Side-chain requirements of a nanobody against a Pakpunavirus protein

The target is the IrrE N-terminal-like domain-containing protein of Pakpunavirus, possibly a single domain of it.

Target sequence: MYFSRDADVKYADTFSVKLFIGGDISVVKQTCREFCMEKGLCVTVDPTTFIYTGGEEQGAVIGFINYPRFPAEASHLQSLAEELGHMLMNRCFQKSFTVQGPYTTSYHSRITE

Starting nanobody, numbered sequentially along the chain: QVQLQESGGGLVQAGGSLRLSCAASGTSFIIDTMGWYRQAPGKERELVASITRGGSTYYADSVKGRFTISRDNAKNTVYLQMNSLKPEDTAVYYCAVGLDRGSFPGFGDVYWGQGTQVTVSS

Computed backbone of the complex, before any changes:
Amino acid sequence: MYFSRDADVKYADTFSVKLFIGGDISVVKQTCREFCMEKGLCVTVDPTTFIYTGGEEQGAVIGFINYPRFPAEASHLQSLAEELGHMLMNRCFQKSFTVQGPYTTSYHSRITE
Amino acid sequence: QVQLQESGGGLVQAGGSLRLSCAASGTSFIIDTMGWYRQAPGKERELVASITRGGSTYYADSVKGRFTISRDNAKNTVYLQMNSLKPEDTAVYYCAVGLDRGSFPGFGDVYWGQGTQVTVSS
């Protein structure tokens, strides 16, 4: 007979930060592994296809969840997403990325020349 | 549209050298970043080295000190000098270039070569 225990439930405010970038999914995942090892972080990586006027491109959505075991401010998750976005932009040869926060969406691009 | 002409791969003994070349043509847009990724059997593709139009370079830790990337902006050609080759460098090497189209966020601007096999025997 299995002994059943009530789960220990933790709560945090619900919000999400999502990072959108084009690029090769293998390069995205490896970059995320490096970033998470350095920061002590868990992210989700979802492959996606961007479809737009006259084209389409493969890329990813990287998710930053406010995990109840490690609650954080939305501004901190935003900052992590921006830092990872810059790393991915360089590794994936991209010129820009987008971060969707709880209330605002920001566009980040490389200043060239 | 954009065409990438790769050359320089092949079979080499450990400790040897190879030089990869990749020439980009078929575009009026500025080529911002050029470089190589590689993929070995059973492994994920990884960035090996890249160089920006301004000359800033990146190298994977596994190749630092052995590989040197350079480019000739007038010819839109990137070179990878691979010295002290090891069996673990065996992979298909893909040239990649990123264009500066001023286009919308981070997509539609990267082109890939067909790949060239590099095999390093012990």

All structures and effects on binding described here come from computational prediction, not from laboratory measurement.

Given Ser50→Val in the binder's CDR2, the model would expect diminished binding. Ser50 rests against the target's Phe93, and with valine no reliable pose is found. A hydrophobic group might seem to suit an aromatic neighbour, but the branched side chain may need more room than is available.

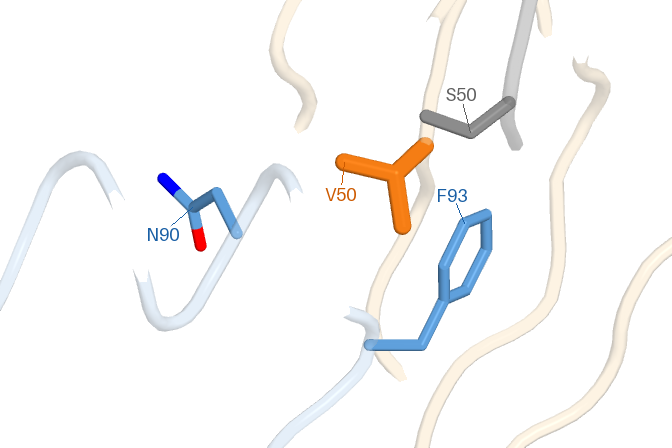
Ser50→Val near the target's Asn90 and Phe93, with the old side chain gray, the new one orange and target residues blue. In every panel, a dashed line is a polar contact in that particular model; the text follows the consensus of the predictions, so the two can differ.

Predicted binding of the nanobody, given Gly35→Val in CDR1, drops. Gly35 only grazes the target's Phe93, and the variant cannot be placed with confidence. Having no side chain, glycine probably leaves space that the ring needs.

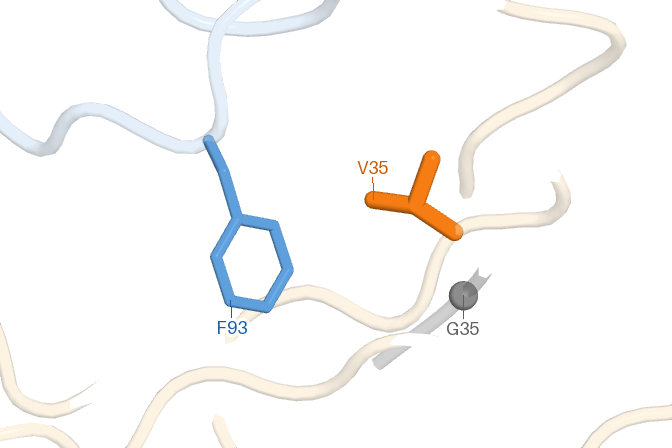
Gly35→Val beside the target's Phe93.

In the Gly106→Tyr variant, modelled recognition of the target is poorer than in the parent sequence, the best design so far. Gly106, in CDR3, makes a backbone hydrogen bond to the target's Ser96, whereas tyrosine yields no dependable complex. The present loop conformation may not accommodate a large ring.

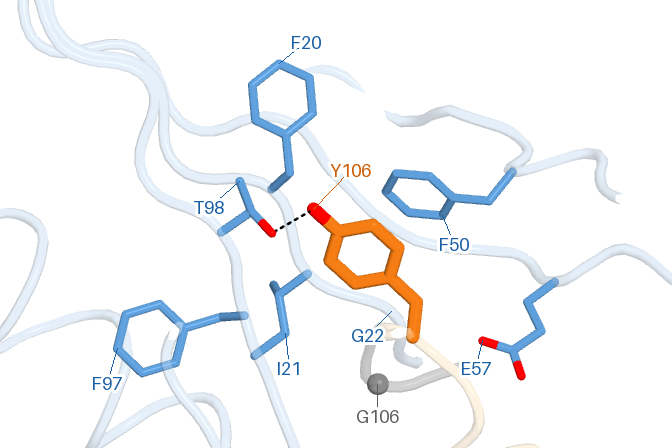
Gly106→Tyr among target residues including Phe20, Phe50, Glu57 and Phe97.

Given Tyr58→Glu in CDR2, the model would expect essentially unaltered binding. Tyrosine packs against the target's Arg91, and glutamate keeps that contact while adding a salt bridge. The charge pair may merely repay the cost of desolvation and the loss of the ring. The starting sequence remains the parent.

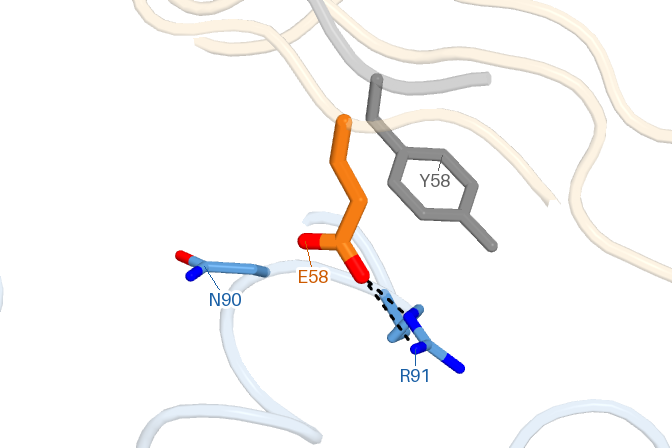
Tyr58→Glu with the target's Asn90 and Arg91.

Computed binding, given Ser50→Asp, falls. The serine's contact with the target's Phe93 again gives way to an uncertain pose. A carboxylate is a poor partner for an aromatic face, and the results for valine and aspartate together suggest a site that prefers a very small, neutral residue.

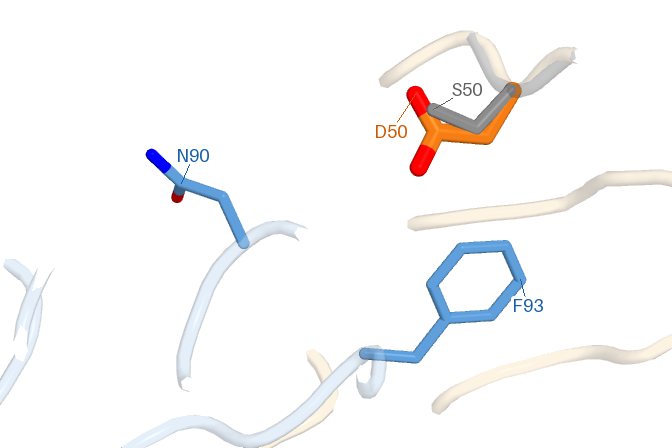
Ser50→Asp, laid onto the parent's pose, near the target's Asn90 and Phe93.

In the Thr33→Phe variant, predicted recognition is weaker than in the parent sequence. Thr33, in CDR1, also lies against the target's Phe93. Two aromatic rings could in principle stack, but no credible pose emerges, perhaps because a broad, rigid side chain cannot fit here.

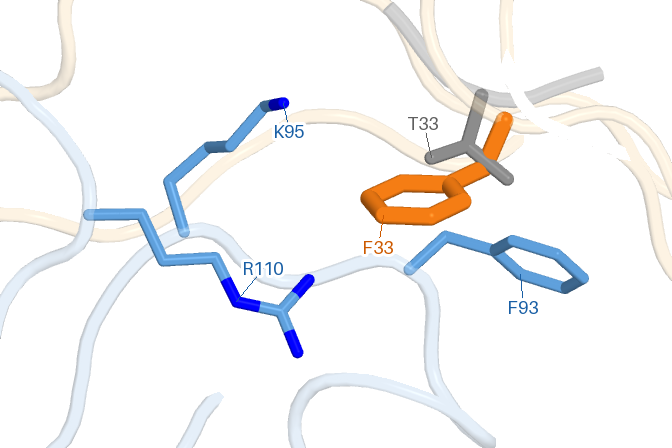
Thr33→Phe with the target's Phe93, Lys95 and Arg110.

Given Gly108→Leu in CDR3, the model would expect greatly improved binding. Glycine merely brushes the target's Glu57, whereas leucine packs against Gln94 and Lys95 and makes a backbone hydrogen bond to Gln94. The binder's Pro105 also gains packing on the target's Phe50 and a backbone hydrogen bond to Ser96, although Tyr58 loosens from Arg91. Leucine plausibly covers the aliphatic parts of the glutamine and lysine side chains while steadying the loop. This variant becomes the parent sequence.

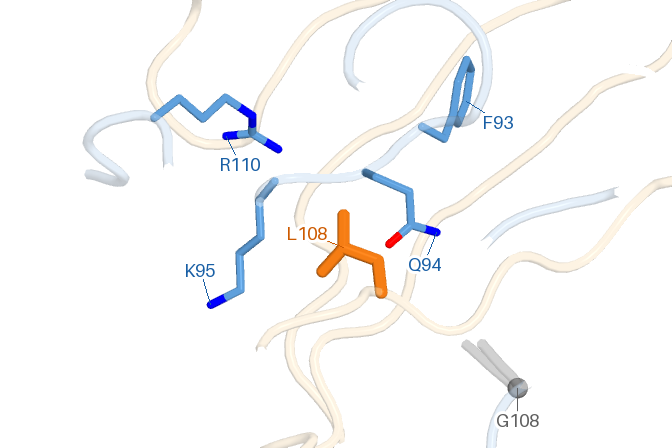
Gly108→Leu, with the old binder laid onto the new pose, near the target's Phe93, Gln94, Lys95 and Arg110.

Predicted binding, given Tyr58→Asp, stays about level. In this parent the tyrosine hardly reaches the target's Arg91, and aspartate is similarly marginal at Asn90. Little appears to be lost or gained, and the edit is not kept.

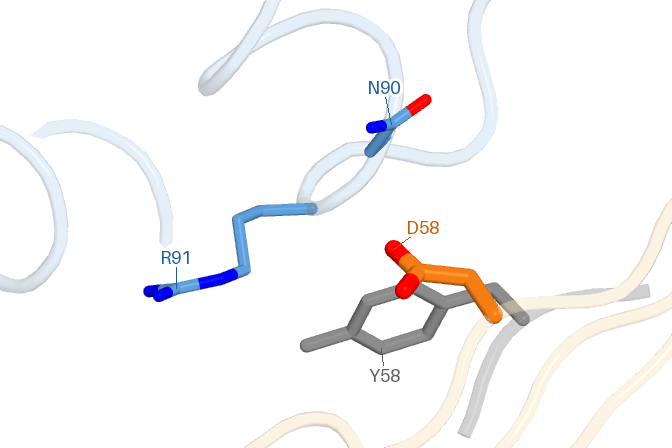
Tyr58→Asp with the target's Asn90 and Arg91.

In the Ser56→Ile/Ser103→Gly/Leu108→Gly variant, modelled recognition is far poorer than in the parent sequence. Position 56 in CDR2 makes no stable contact in either form. In CDR3, position 103 loses its packing on the target's Tyr52 and its hydrogen bond to Glu57. Gly108 makes backbone hydrogen bonds to Glu57 and Gln94 but lacks the leucine's packing, and Pro105 leaves the target's Phe50 and Ser96. Reversing the earlier gain probably contributes, though the edits are not separated.

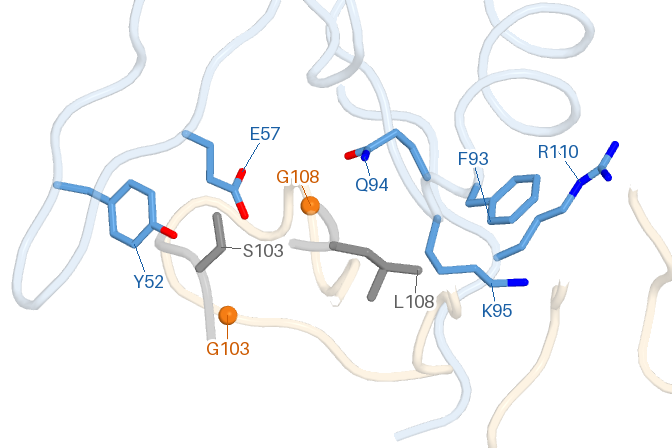
Ser103→Gly and Leu108→Gly with target residues including Tyr52, Glu57, Gln94 and Lys95.

Given Thr33→Lys, the model would expect improved binding. Threonine packs on the target's Phe93 and hydrogen bonds to Arg110. Lysine keeps the packing and reaches the backbone of the target's Met89 and Gln94 with hydrogen bonds, which apparently outweigh the nearby positive charge of Arg110. Unlike phenylalanine, its slender, flexible chain can presumably slip past the ring. Lys33 joins Leu108 in the parent sequence.

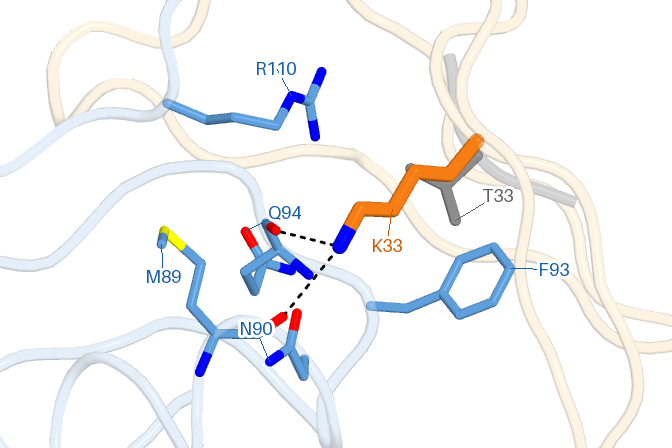
Thr33→Lys with the target's Met89, Asn90, Phe93, Gln94 and Arg110.

Computed binding, given Ser103→Glu/Pro105→Arg/Asp109→Lys in CDR3, drops sharply. Position 103 loses its hydrogen bond to the target's Glu57, which a glutamate would tend to repel. Arg105 gives up the proline's packing on Phe50 and Tyr52, while position 109, previously free, now touches Glu57. The binder's Asp32 also switches its salt bridge from Arg110 to Lys95. Loss of the aromatic contacts is one plausible cause among several.

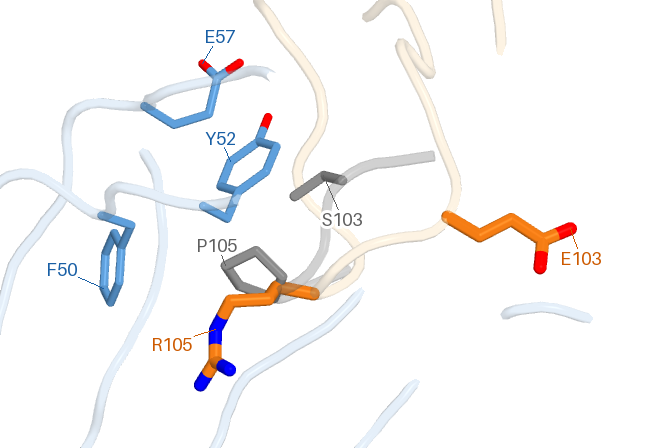
Ser103→Glu and Pro105→Arg with the target's Phe50, Tyr52 and Glu57.

In the Gly35→Lys/Gly54→His/Val110→Pro variant, predicted recognition is much poorer than in the parent sequence. Beforehand, Gly35 skims the target's Phe93, Gly54 in CDR2 skims Glu113, and Val110 in CDR3 packs on Phe93. Afterwards the pose is unreliable. Lysine may crowd the ring and proline may distort the loop, but neither can be singled out.

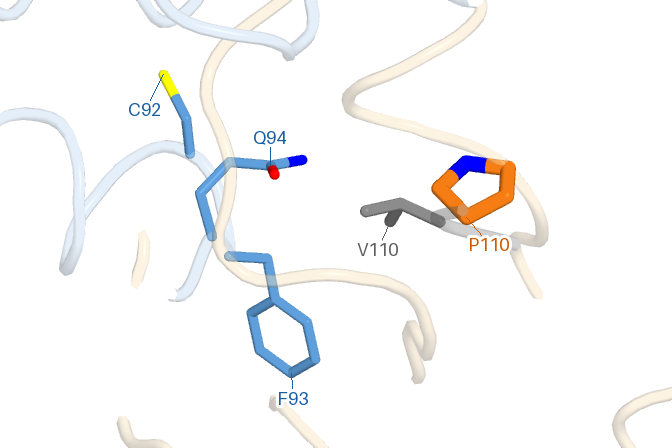
Val110→Pro, laid onto the parent's pose, near the target's Cys92, Phe93 and Gln94.

Given Gly106→Leu, the model would expect greatly diminished binding. The backbone hydrogen bond to the target's Ser96 disappears, and leucine only grazes the target's Lys95, Ser96 and Tyr107. Despite small gains elsewhere, the binder's Pro105 loses Phe50 and Lys33 loses its bond to Met89. As with tyrosine, a side chain here seems incompatible with the existing loop arrangement.

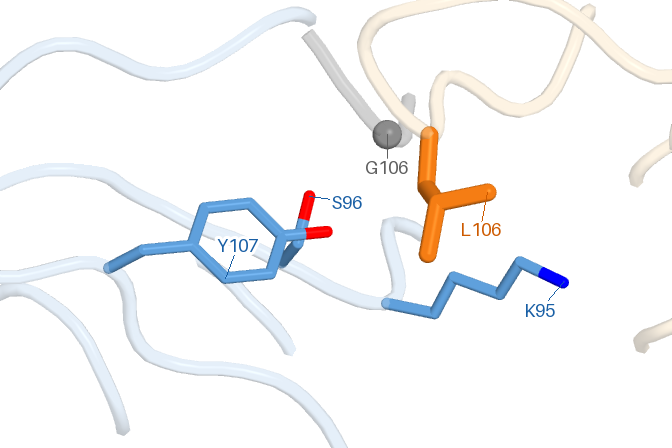
Gly106→Leu with the target's Lys95, Ser96 and Tyr107.

Modelled binding, given Gly54→Tyr/Tyr58→Leu/Leu108→Tyr, falls steeply. Tyr54 adds packing on the target's Thr112 and Glu113, Leu58 retains the contact with Asn90, and Tyr108 keeps the leucine's contacts with Gln94 and Lys95. The losses lie in CDR1, where Asp32 parts from the target's Arg110 and Lys33 no longer bonds to Met89 or Gln94. Added bulk may shift the binder, though the responsible edit is unknown.

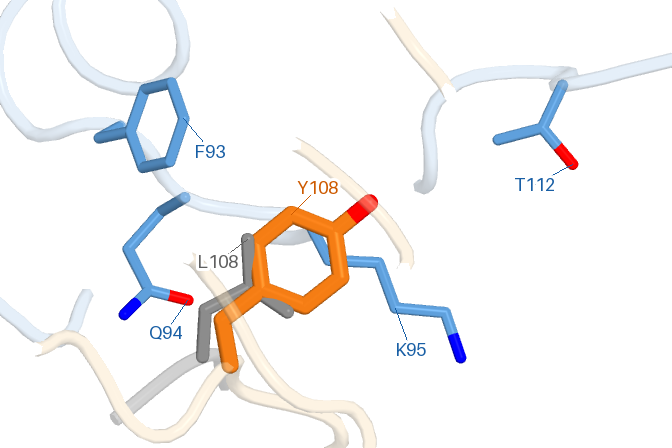
Leu108→Tyr with the target's Phe93, Gln94, Lys95 and Thr112.

In the Tyr58→Asp variant, now made with Lys33 present, predicted recognition is far poorer than in the parent sequence. Tyr58 here packs on the target's Asn90, which aspartate scarcely reaches. The same edit was neutral when the tyrosine was barely engaged, so its cost may depend on the background, although this modest change in contacts hardly explains the size of the drop.

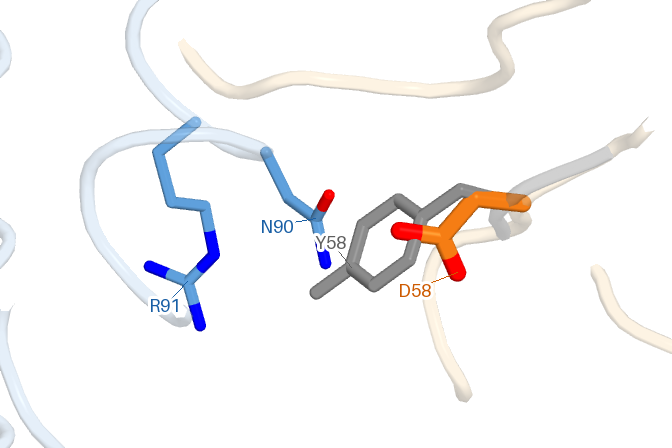
Tyr58→Asp in the Lys33 background, with the target's Asn90 and Arg91.

Given Pro105→Arg alone, the model would expect much weaker binding. Proline packs on the target's Phe50 and Tyr52, while arginine retains only Phe50. The binder's Ser103 exchanges its hydrogen bond to Glu57 for packing on Tyr52, and Asp109 comes close to the like-charged Glu57. Proline's rigidity probably helps to hold this form of the loop.

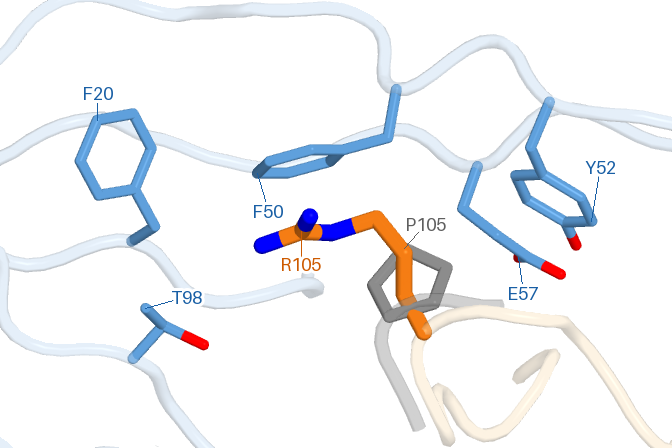
Pro105→Arg with target residues including Phe50, Tyr52 and Glu57.

Predicted binding, given Lys33→Thr/Gly54→Tyr/Tyr58→Phe, declines. Thr33 still packs on the target's Phe93 but lacks the hydrogen bonds to Met89 and Gln94. Tyr54 gains packing on Glu113, and Phe58 largely withdraws from Asn90. The result agrees with the earlier benefit of lysine, without isolating it.

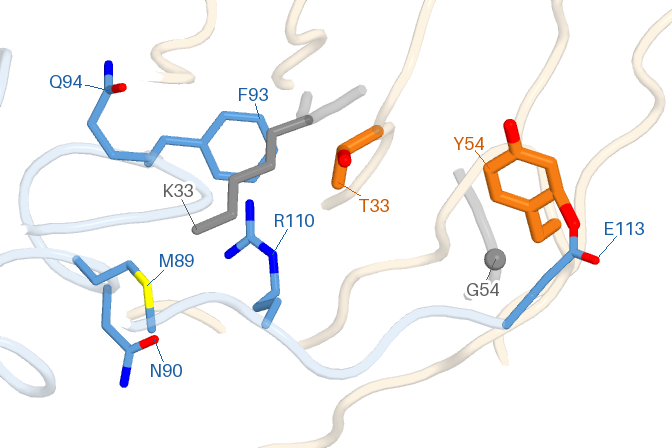
Lys33→Thr and Gly54→Tyr with target residues including Met89, Phe93, Gln94 and Glu113.

In the Gly98→Ser/Pro105→Arg/Gly106→Leu variant, modelled recognition is improved over the parent sequence. Ser98, in CDR3, packs on the target's Phe93, which glycine only grazed. Arg105 leaves Phe50 and Tyr52 for a salt bridge with Glu57. Leu106 takes over both rings and bonds through its backbone to Tyr52, where glycine bonded to Ser96. The framework's Tyr37 and Glu44 gain contacts with the target's Val27 and Ser26 respectively, while the Asp32 bridge to Arg110 and the Lys33 bonds to Met89 and Gln94 are lost.

Arg105 and Leu106 were each strongly unfavorable alone in the predictions, so the loop appears to rearrange, with one residue assuming the other's former role. The share owed to Ser98 is unresolved. All three edits are kept.

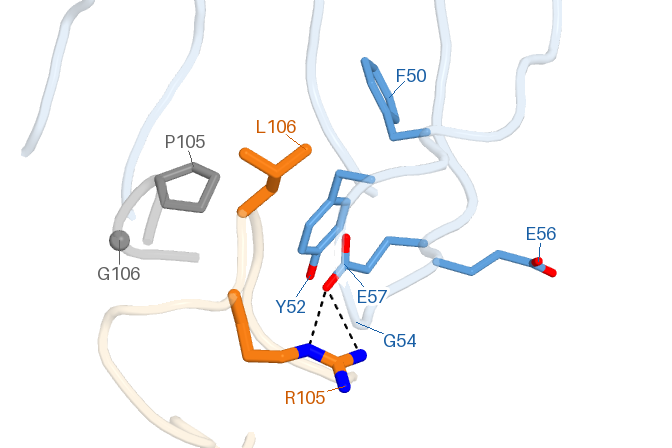
Pro105→Arg and Gly106→Leu, with the old binder laid onto the new pose, near target residues including Phe50, Tyr52 and Glu57.

The best design overall carries Thr33→Lys/Gly98→Ser/Pro105→Arg/Gly106→Leu/Gly108→Leu. It has a confidently modelled interface and is predicted to bind far better than the start.

Its sequence is: QVQLQESGGGLVQAGGSLRLSCAASGTSFIIDKMGWYRQAPGKERELVASITRGGSTYYADSVKGRFTISRDNAKNTVYLQMNSLKPEDTAVYYCAVSLDRGSFRLFLDVYWGQGTQVTVSS

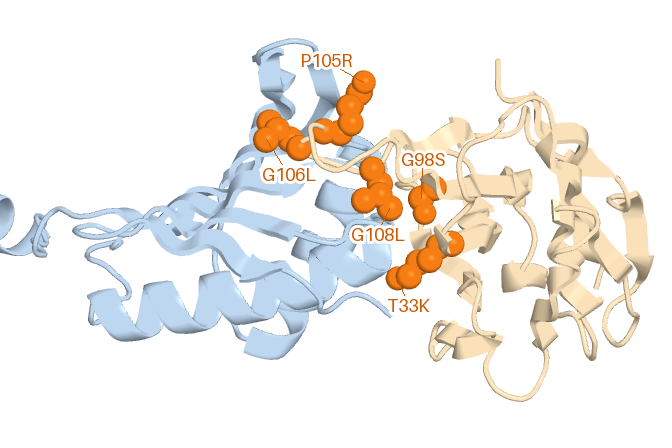
The whole final complex, with the target pale blue, the binder pale orange and the side chains that differ from the start as orange spheres.

The predictions favor a binder that encloses the target's Phe93 without crowding it. The binder's Tyr37, Leu47, Ser50 and Ser98 pack on this ring, with Gly35 best left small and flexible Lys33 preferred to threonine or phenylalanine. The framework also contributes through Glu44, Arg45 and Trp112 along the target's Asp24 to Gln30. Tyrosine is the safest choice at binder position 58, near Asn90 and Arg91, where acidic replacements bring no predicted gain.

In CDR3, the predictions favor leucine at 108 against the target's Gln94 and Lys95, and hydrophobic cover for Phe50 and Tyr52. That cover comes either from Pro105 beside Gly106 or, better, from Leu106 with Arg105 paired to Glu57 and Ser98 present. The binder's Phe107 packs on Phe50 in both the starting and final designs. The changes to avoid are larger residues at 35 or 50, an aromatic ring at 33, and isolated replacement of Pro105 or Gly106.